Reshaping an antibody against a ribbon-helix-helix antitoxin

The target was an Oscillospiraceae antitoxin protein of the ribbon-helix-helix type: MNNPVTTREWIGRRRLRASVDRTLGVKVPKAVFDEAEAYARRKMAFQNEVLGLDRGDEYLKLLIPDVIREMALAARYDGRRATA

The starting binder was an antibody Fv, with heavy and light variable domains: VH: DVQLQESGPSLVKPSQTLSLTCSVTGDSITSKAWSWIRKFPGNRLEYMGYVYNPDRTFYNPSLKSRISITRDTSKNQYYLDLNSVTTEDTATYYCANLKNFYWGQGTLVTVSA VL: DIVLTQSPATLSVTPGNSVSLSCRASQSVFRQLHWYQQKSHESPRLLIKYARKRLSGIPSRFRGRGRGTRFRLSINSVETEDFGMYFCQQIDNELFTFGGGTKLEIK

Folding the sequences together gives this model.
């Protein structure tokens, strides 16, 4: 798909990213945010479709920081496991 | 109020198909995922799978060759078929809706020669 | 499959005392974890959804905490009606696995 992201989608994603940065107290690299957002949106879509929940941006604002924290923790564990 | 009620045989012979019905009252089954869960002797719970619509089902991989979960929206019922049962399939079977956390009362099915 | 390991398997307690039940996941389930109570001859009853959110009507002595791979259910000042089985369930993926359970019994 070569179509650009809509202006509304771009603004919405920018606000979400800013909220995540504020929650974590750091400026999250774009690649890290994009990976966490993709995971969180798949999780949200599953919950909305399968469990019939009505999750939206407020849920993502809570879930994405948690995904990023877990990504960072996993990276540190991989380094420590190499020293065992 | 939403109620789920399991029905079907309480005794099934090995190698036969275990077939159960869940009758749902107080809600339509057309817009939610509807689950089967079983509890073995010794209090272990196993999630068996769900049906959302004919094109969207999920089955526990440990059961995938033997299990089928289907629905009939005109009767507001959904069904469990478990093929080729053994004594290890003896359990209390529950129908459940995990969105609203409704559970049937459960039905004990014994698999015995 | 995401494996949930509950400990201890059996917990004996005198009414009035407090307990903490453990549920450990084989991989992160974030906060996608529920706690159920099941008494003899009854269907499971949801106590805590999404790790920490107590359902309406559940006494405040029940508290859930944790995220990621380690979760706890605390029961402050256990009452006689609290005895029975307790299960955790993850809802992070479609295979909604349960823990093996903790039996809470009178000491």

The site was mostly helical. It offered a hydrophobic patch at Phe46, Val50 and Leu51, a loop running through Gly52, Leu53 and Arg55, and a second packing surface around Tyr39, Leu63 and Val67, with charged residues such as Lys43, Glu49 and Asp66 nearby. Antibody residues are labelled heavy or light here, and all others belong to the target. Numbering runs sequentially along each chain, without an antibody numbering scheme.

Every structure and every effect on binding described here was computed, and none was measured. Each mutant was built on the working design, meaning the best one up to that point, and compared with it.

The first mutant changed heavy alanine 33 to tyrosine, in CDR-H1, where the alanine only grazed the target's Val50. Predicted binding was probably worse than that of the starting design. The mutant could not be placed reliably on the target, so there were no new contacts to explain the result. The working design stayed as it was.

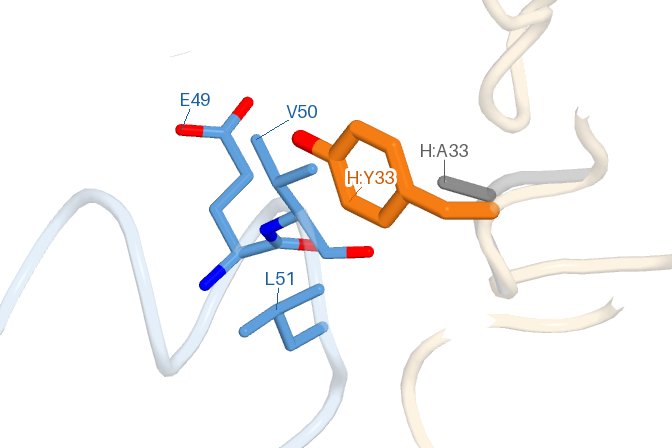
Heavy alanine 33 to tyrosine, overlaid on the earlier pose near Glu49, Val50 and Leu51, with the old side chain gray, the new one orange and target residues blue. In every panel, a dashed line is a polar contact in that particular model; the text counts only contacts that most of the models share.

Next came two replacements in CDR-L3, light aspartate 92 to asparagine and light glutamate 94 to serine. The aspartate had a salt bridge and a backbone hydrogen bond with Lys43, while the glutamate lay against Phe46. The pair seemed likely to hurt predicted binding and was dropped. No dependable pose emerged, and this mutant alone could not separate the loss of a charge pair from the loss of packing.

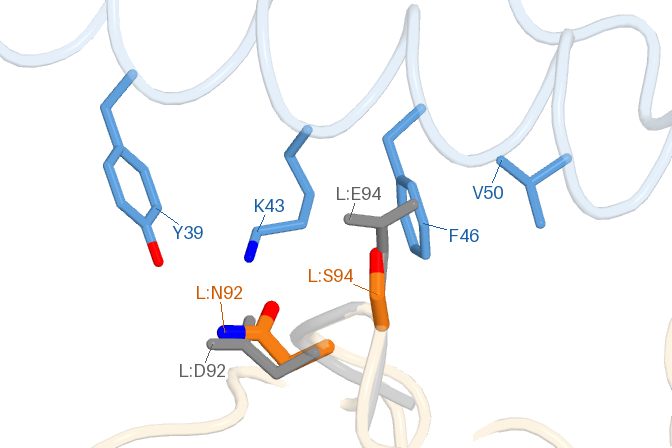
Light aspartate 92 to asparagine and glutamate 94 to serine, overlaid on the earlier pose near Tyr39, Lys43, Phe46 and Val50.

Light aspartate 92 to asparagine was then tried by itself, neutralizing the partner of Lys43 while keeping its shape. The outcome was no real change in predicted binding, and it was not kept. Although the pose was again uncertain, the salt bridge looked dispensable. That tentatively pointed to the serine at light 94 as the trouble in the double mutant.

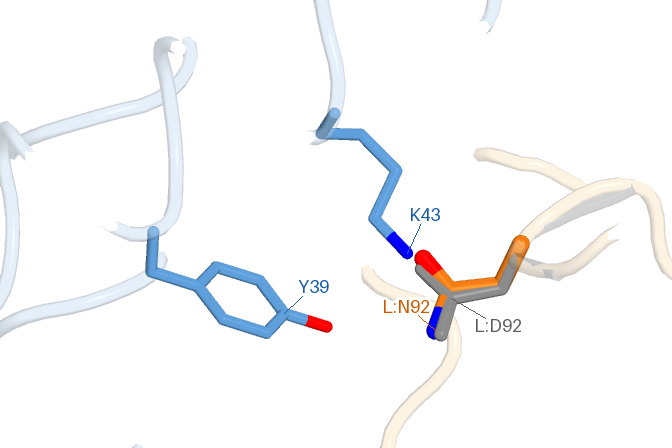
Light aspartate 92 to asparagine, overlaid on the earlier pose near Tyr39 and Lys43.

Heavy arginine 56 to serine shortened a CDR-H2 side chain that rested on Val50. This yielded a looser binder in the prediction, so the arginine stayed. The model settled on no clear pose. Arginine has a long hydrocarbon stem beneath its charge, however, and serine may simply have been too short to cover the valine.

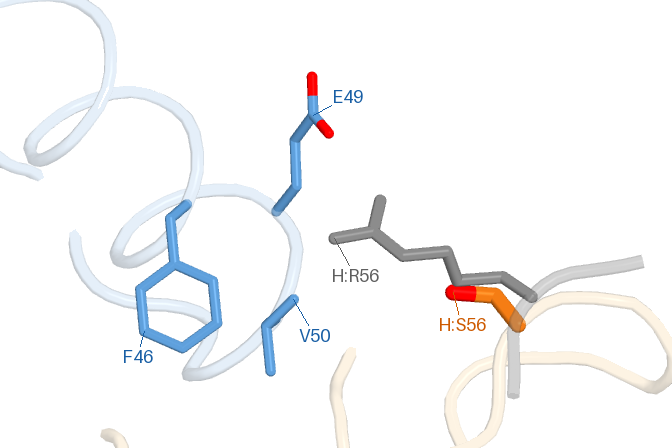
Heavy arginine 56 to serine, with the target's Phe46, Glu49 and Val50.

In the same loop, heavy tyrosine 50 to aspartate was combined with heavy tyrosine 52 to serine. The former ring packed against Val50, and the latter just brushed Glu49. Computed binding was worse than that of the working design, and both were discarded. There was no trustworthy pose, but the pair plausibly stripped cover from a hydrophobic patch while bringing a negative charge near Glu49. Neither replacement could be blamed individually.

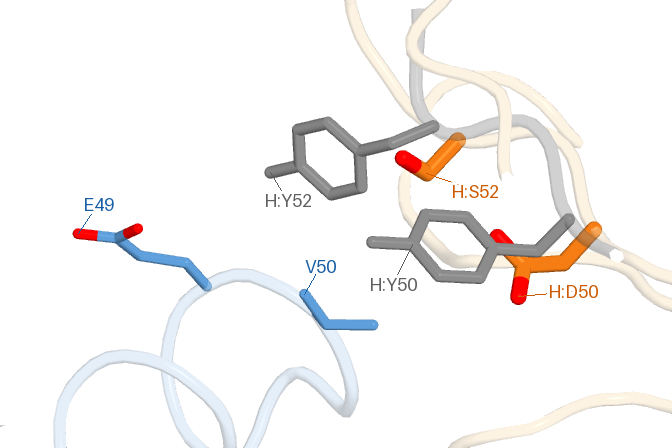
Heavy tyrosine 50 to aspartate and tyrosine 52 to serine, with the target's Glu49 and Val50.

Light phenylalanine 96 to tyrosine added a hydroxyl to a CDR-L3 ring that sat against Leu51. The replacement seemed not to matter for predicted binding, and the phenylalanine was retained. Tyrosine packed on the same leucine, which suggested that the shared six-membered ring did the work and the hydroxyl was merely tolerated.

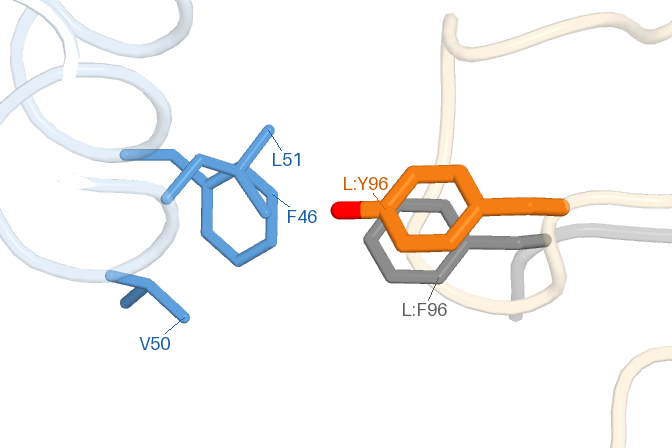
Light phenylalanine 96 to tyrosine, with the target's Phe46, Val50 and Leu51.

Light glutamine 32 to glutamate altered a CDR-L1 residue that hydrogen bonded to Gln47 and Tyr59. The outcome was a large gain in predicted binding, and this mutant became the working design. The glutamate gave up the bond to Gln47, kept the one to Tyr59, packed against that ring and formed a salt bridge with Arg55. Nearby, light Phe30 picked up contact with Lys43. The likely reason for the gain was that a side chain of almost the same shape now supplied a negative charge within reach of the arginine.

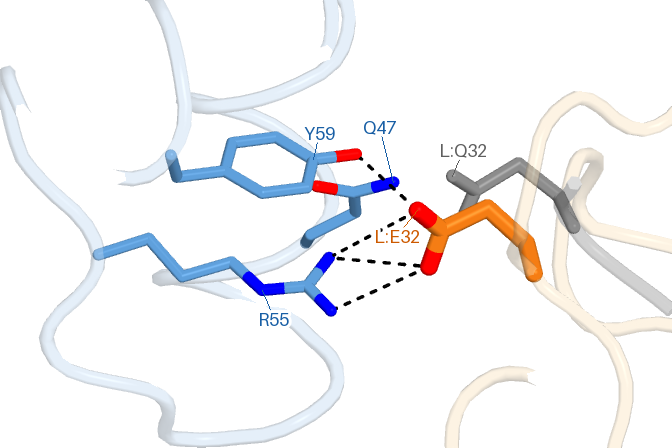
Light glutamine 32 to glutamate, with the target's Gln47, Arg55 and Tyr59.

Light phenylalanine 30 to valine shrank a CDR-L1 residue that lay across Tyr39, Lys43, Leu63, Asp66, Val67 and Glu70. It yielded a much looser predicted binder and was set aside. No reliable pose was found. Valine is hydrophobic too, but its short, branched side chain presumably could not span the surface that the flat ring had covered.

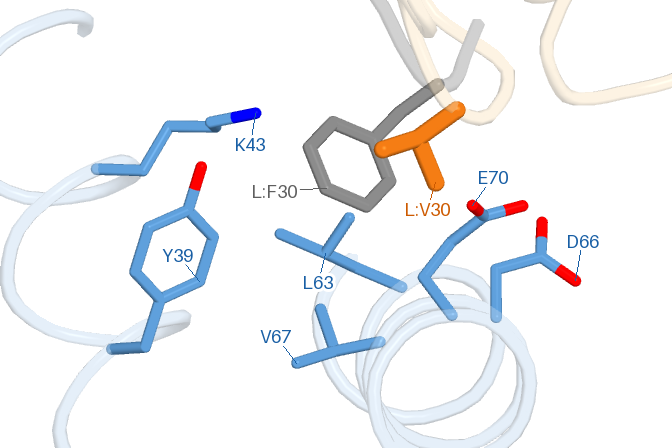
Light phenylalanine 30 to valine, with the target's Tyr39, Lys43, Leu63, Asp66, Val67 and Glu70.

Light phenylalanine 96 to tryptophan put a larger ring at the contact with Leu51. Modelled binding was far worse than that of the working design, which was left unchanged. The tryptophan still packed on Leu51, but light Phe30 lost touch with Tyr39 and Lys43. Since tyrosine had been tolerated earlier, the wider double ring may have shifted the light chain enough to disturb packing elsewhere.

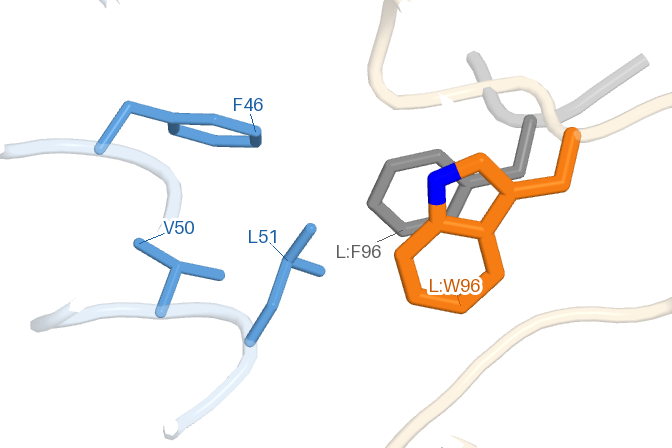
Light phenylalanine 96 to tryptophan, with the target's Phe46, Val50 and Leu51.

Light phenylalanine 30 to tryptophan enlarged the ring lying on the surface around Leu63 and Val67. This seemed to hurt predicted binding badly, and it was not adopted. The pose was too uncertain to read contacts from. With both a smaller and a larger hydrophobic residue faring poorly, the spot appeared to call for phenylalanine's particular size and shape.

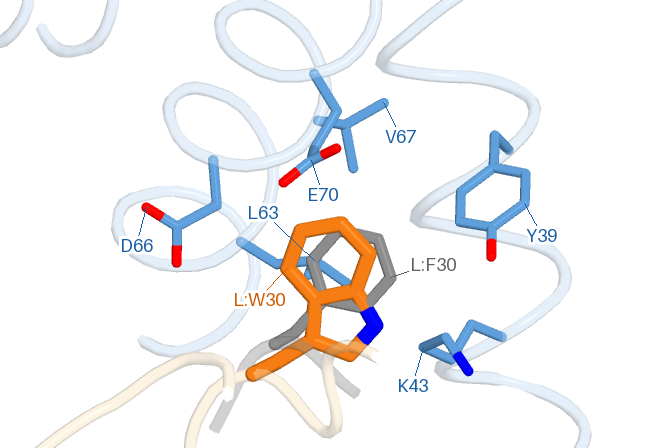
Light phenylalanine 30 to tryptophan, with the target's Tyr39, Lys43, Leu63, Asp66, Val67 and Glu70.

Heavy leucine 98 to asparagine changed a CDR-H3 residue that scarcely reached Leu51. The outcome was a gain in predicted binding, and the asparagine joined light Glu32 in the working design. It packed against Leu51, while its neighbor, heavy Lys99, lost contact with Leu51 and Gly52. Those shifts did not fully explain the gain. One possibility was that a small amide suited the end of a target helix, where backbone carbonyls are often free to accept hydrogen bonds.

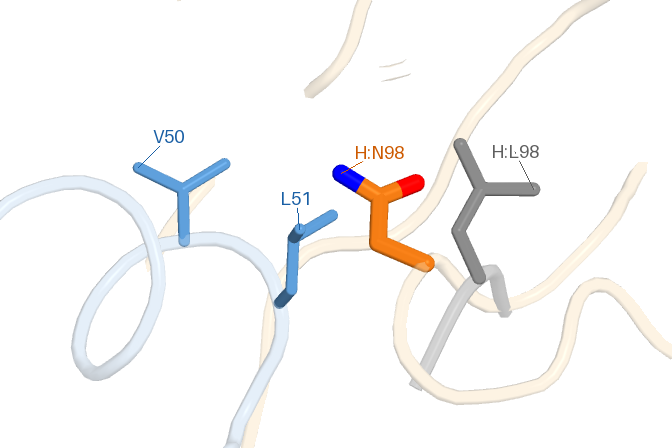
Heavy leucine 98 to asparagine, with the target's Val50 and Leu51.

Heavy arginine 56 to tyrosine replaced a side chain that, in the current model, formed a salt bridge with Glu49. It yielded a binder predicted to be equivalent to the working design, and the arginine remained. The tyrosine packed on Glu49 and Val50, while heavy Tyr52 lost its hydrogen bond to the Glu49 backbone. Taken with the earlier serine, this suggested that reach and bulk mattered more here than positive charge.

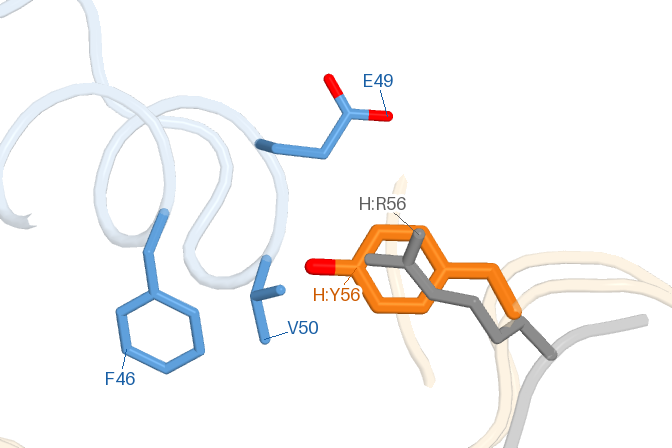
Heavy arginine 56 to tyrosine, with the target's Phe46, Glu49 and Val50.

Heavy tyrosine 52 to asparagine removed a ring that by now packed on Glu49 and Val50 and hydrogen bonded to the Glu49 backbone. Predicted binding was on par with that of the working design, so nothing was carried forward. The asparagine made only glancing contact with either residue, so the tyrosine's interactions apparently counted for little. This cast suspicion on heavy position 50 in the earlier CDR-H2 pair, though that pair had used serine at 52 and a different background.

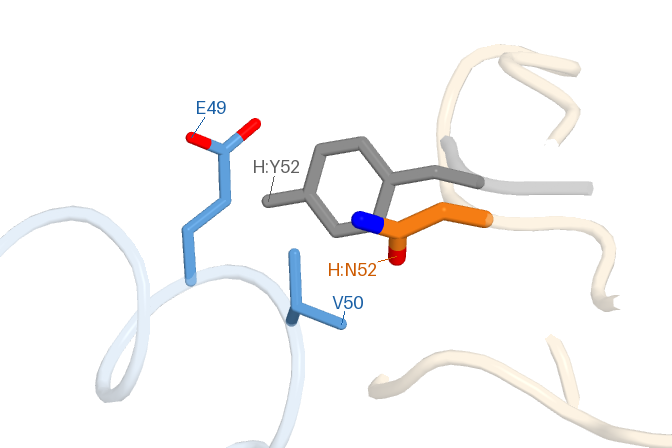
Heavy tyrosine 52 to asparagine, with the target's Glu49 and Val50.

Light glutamate 32 to histidine was paired with light aspartate 92 to methionine. The glutamate held Arg55 and Tyr59, and the aspartate had its salt bridge with Lys43. Together the replacements seemed to hurt predicted binding severely, and neither was kept. The antibody took up a different pose, with the histidine just grazing Asp54 and Arg55 and the methionine lying on Tyr59 and Leu62. Both salt bridges were gone. Earlier mutants made the loss of light Glu32 the likelier cause, but this one did not isolate it.

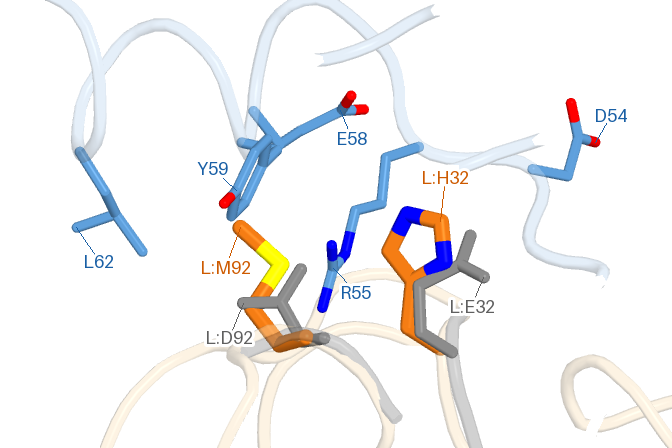
Light glutamate 32 to histidine and aspartate 92 to methionine, with the old binder overlaid on the new pose near Asp54, Arg55, Glu58, Tyr59 and Leu62.

Another mutant combined light aspartate 92 to tryptophan with light asparagine 93 to aspartate. The old aspartate paired with Lys43, and the asparagine hardly touched Phe46. The outcome was a gain in computed binding, and both replacements entered the working design. The tryptophan packed on Tyr39, Lys43 and Leu63 and made a backbone hydrogen bond with Lys43, which the new aspartate only skimmed. Light Phe30 lost its Lys43 contact, and heavy Tyr52 its bond to the Glu49 backbone. Burying nonpolar surface under a broad ring may have been worth more than the salt bridge, although the credit belonged to the pair.

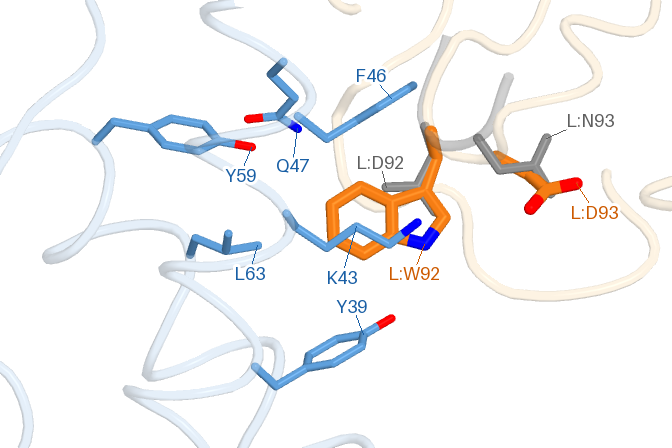
Light aspartate 92 to tryptophan and asparagine 93 to aspartate, with the target's Tyr39, Lys43, Phe46, Gln47, Tyr59 and Leu63.

Light tryptophan 92 to asparagine was then tried with light glutamate 94 to serine, taking the ring off Tyr39, Lys43 and Leu63 and shortening the side chain on Phe46. This yielded a looser predicted binder and was dropped. The asparagine hydrogen bonded to Lys43, but the serine barely reached Phe46. Light Phe30 regained Lys43, light Arg31 came close to the similarly charged Arg69, heavy Ala33 left Val50, and light Ile91 left Leu51. Polar bonds apparently did not make up for the lost packing, though the cost could not be divided between the replacements.

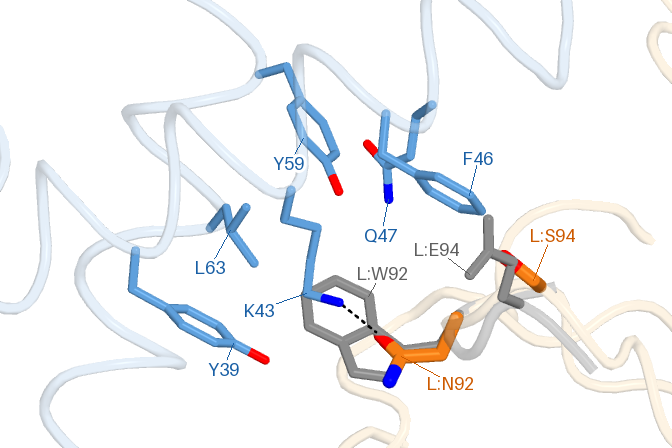
Light tryptophan 92 to asparagine and glutamate 94 to serine, with the target's Tyr39, Lys43, Phe46, Gln47, Tyr59 and Leu63.

Heavy alanine 33 to tyrosine came up again, now in a design where the alanine packed against Val50. Predicted binding was on par with that of the working design, and the alanine stayed. The tyrosine hydrogen bonded to Glu49 and packed on it and Val50, while heavy Tyr52 lost its packing on Glu49. One ring may simply have taken over from another. In neither background did the extra bulk bring a benefit.

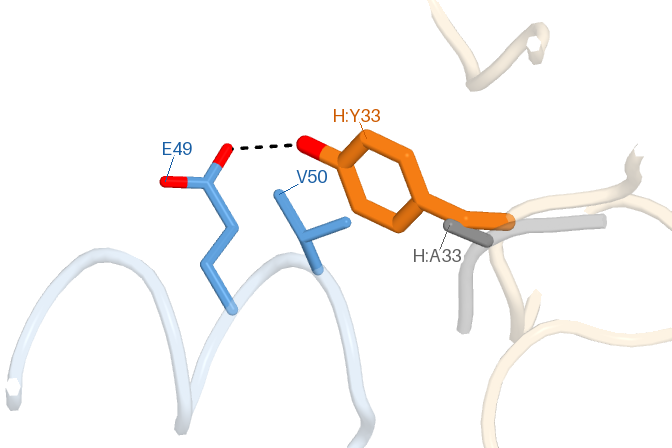
Heavy alanine 33 to tyrosine, with the target's Glu49 and Val50.

The best design overall carried heavy leucine 98 to asparagine, light glutamine 32 to glutamate, light aspartate 92 to tryptophan and light asparagine 93 to aspartate: VH: DVQLQESGPSLVKPSQTLSLTCSVTGDSITSKAWSWIRKFPGNRLEYMGYVYNPDRTFYNPSLKSRISITRDTSKNQYYLDLNSVTTEDTATYYCANNKNFYWGQGTLVTVSA VL: DIVLTQSPATLSVTPGNSVSLSCRASQSVFRELHWYQQKSHESPRLLIKYARKRLSGIPSRFRGRGRGTRFRLSINSVETEDFGMYFCQQIWDELFTFGGGTKLEIK

It was predicted to bind far better than the starting antibody, and its interface was modelled with confidence. In that model heavy Asn98 also hydrogen bonded to the backbone of Val50, a plausible explanation for its advantage over leucine.

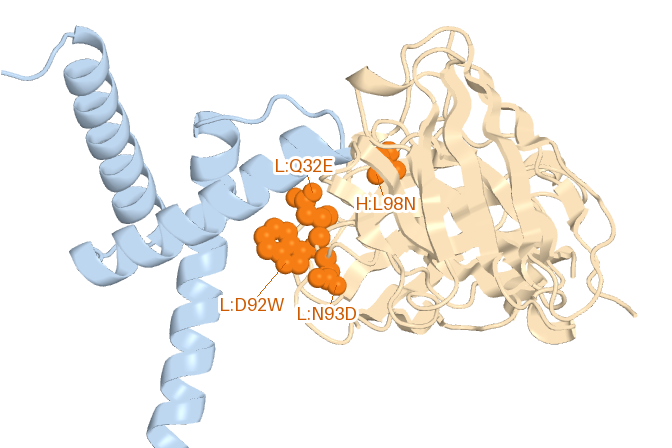
The whole final complex, with the target pale blue, the binder pale orange and the side chains that differ from the start shown as orange spheres.

For this target, the predictions favored broad, well-fitted packing supported by a few polar anchors. The clearest anchor was glutamate at light 32, facing Arg55 and Tyr59. The surface around Tyr39, Leu63 and Val67 was best served by phenylalanine at light 30 and tryptophan at light 92, the latter tested alongside aspartate at light 93. Light Arg31 and Arg67 paired with Asp66, but were never varied. At Phe46, Val50 and Leu51, the models favored phenylalanine or tyrosine at light 96, a small amide at heavy 98 and a long or bulky side chain at heavy 56. More tentatively, they favored keeping heavy Tyr50 and light Glu94.

The predictions argued against valine or tryptophan at light 30, tryptophan at light 96, and trimming the side chains that covered Val50 and Phe46 down to serine or aspartate, with heavy 52 the forgiving exception that accepted asparagine. Salt bridges were not all equal: those from light 92 to Lys43 and from heavy 56 to Glu49 could be traded away, whereas the one to Arg55 looked worth keeping.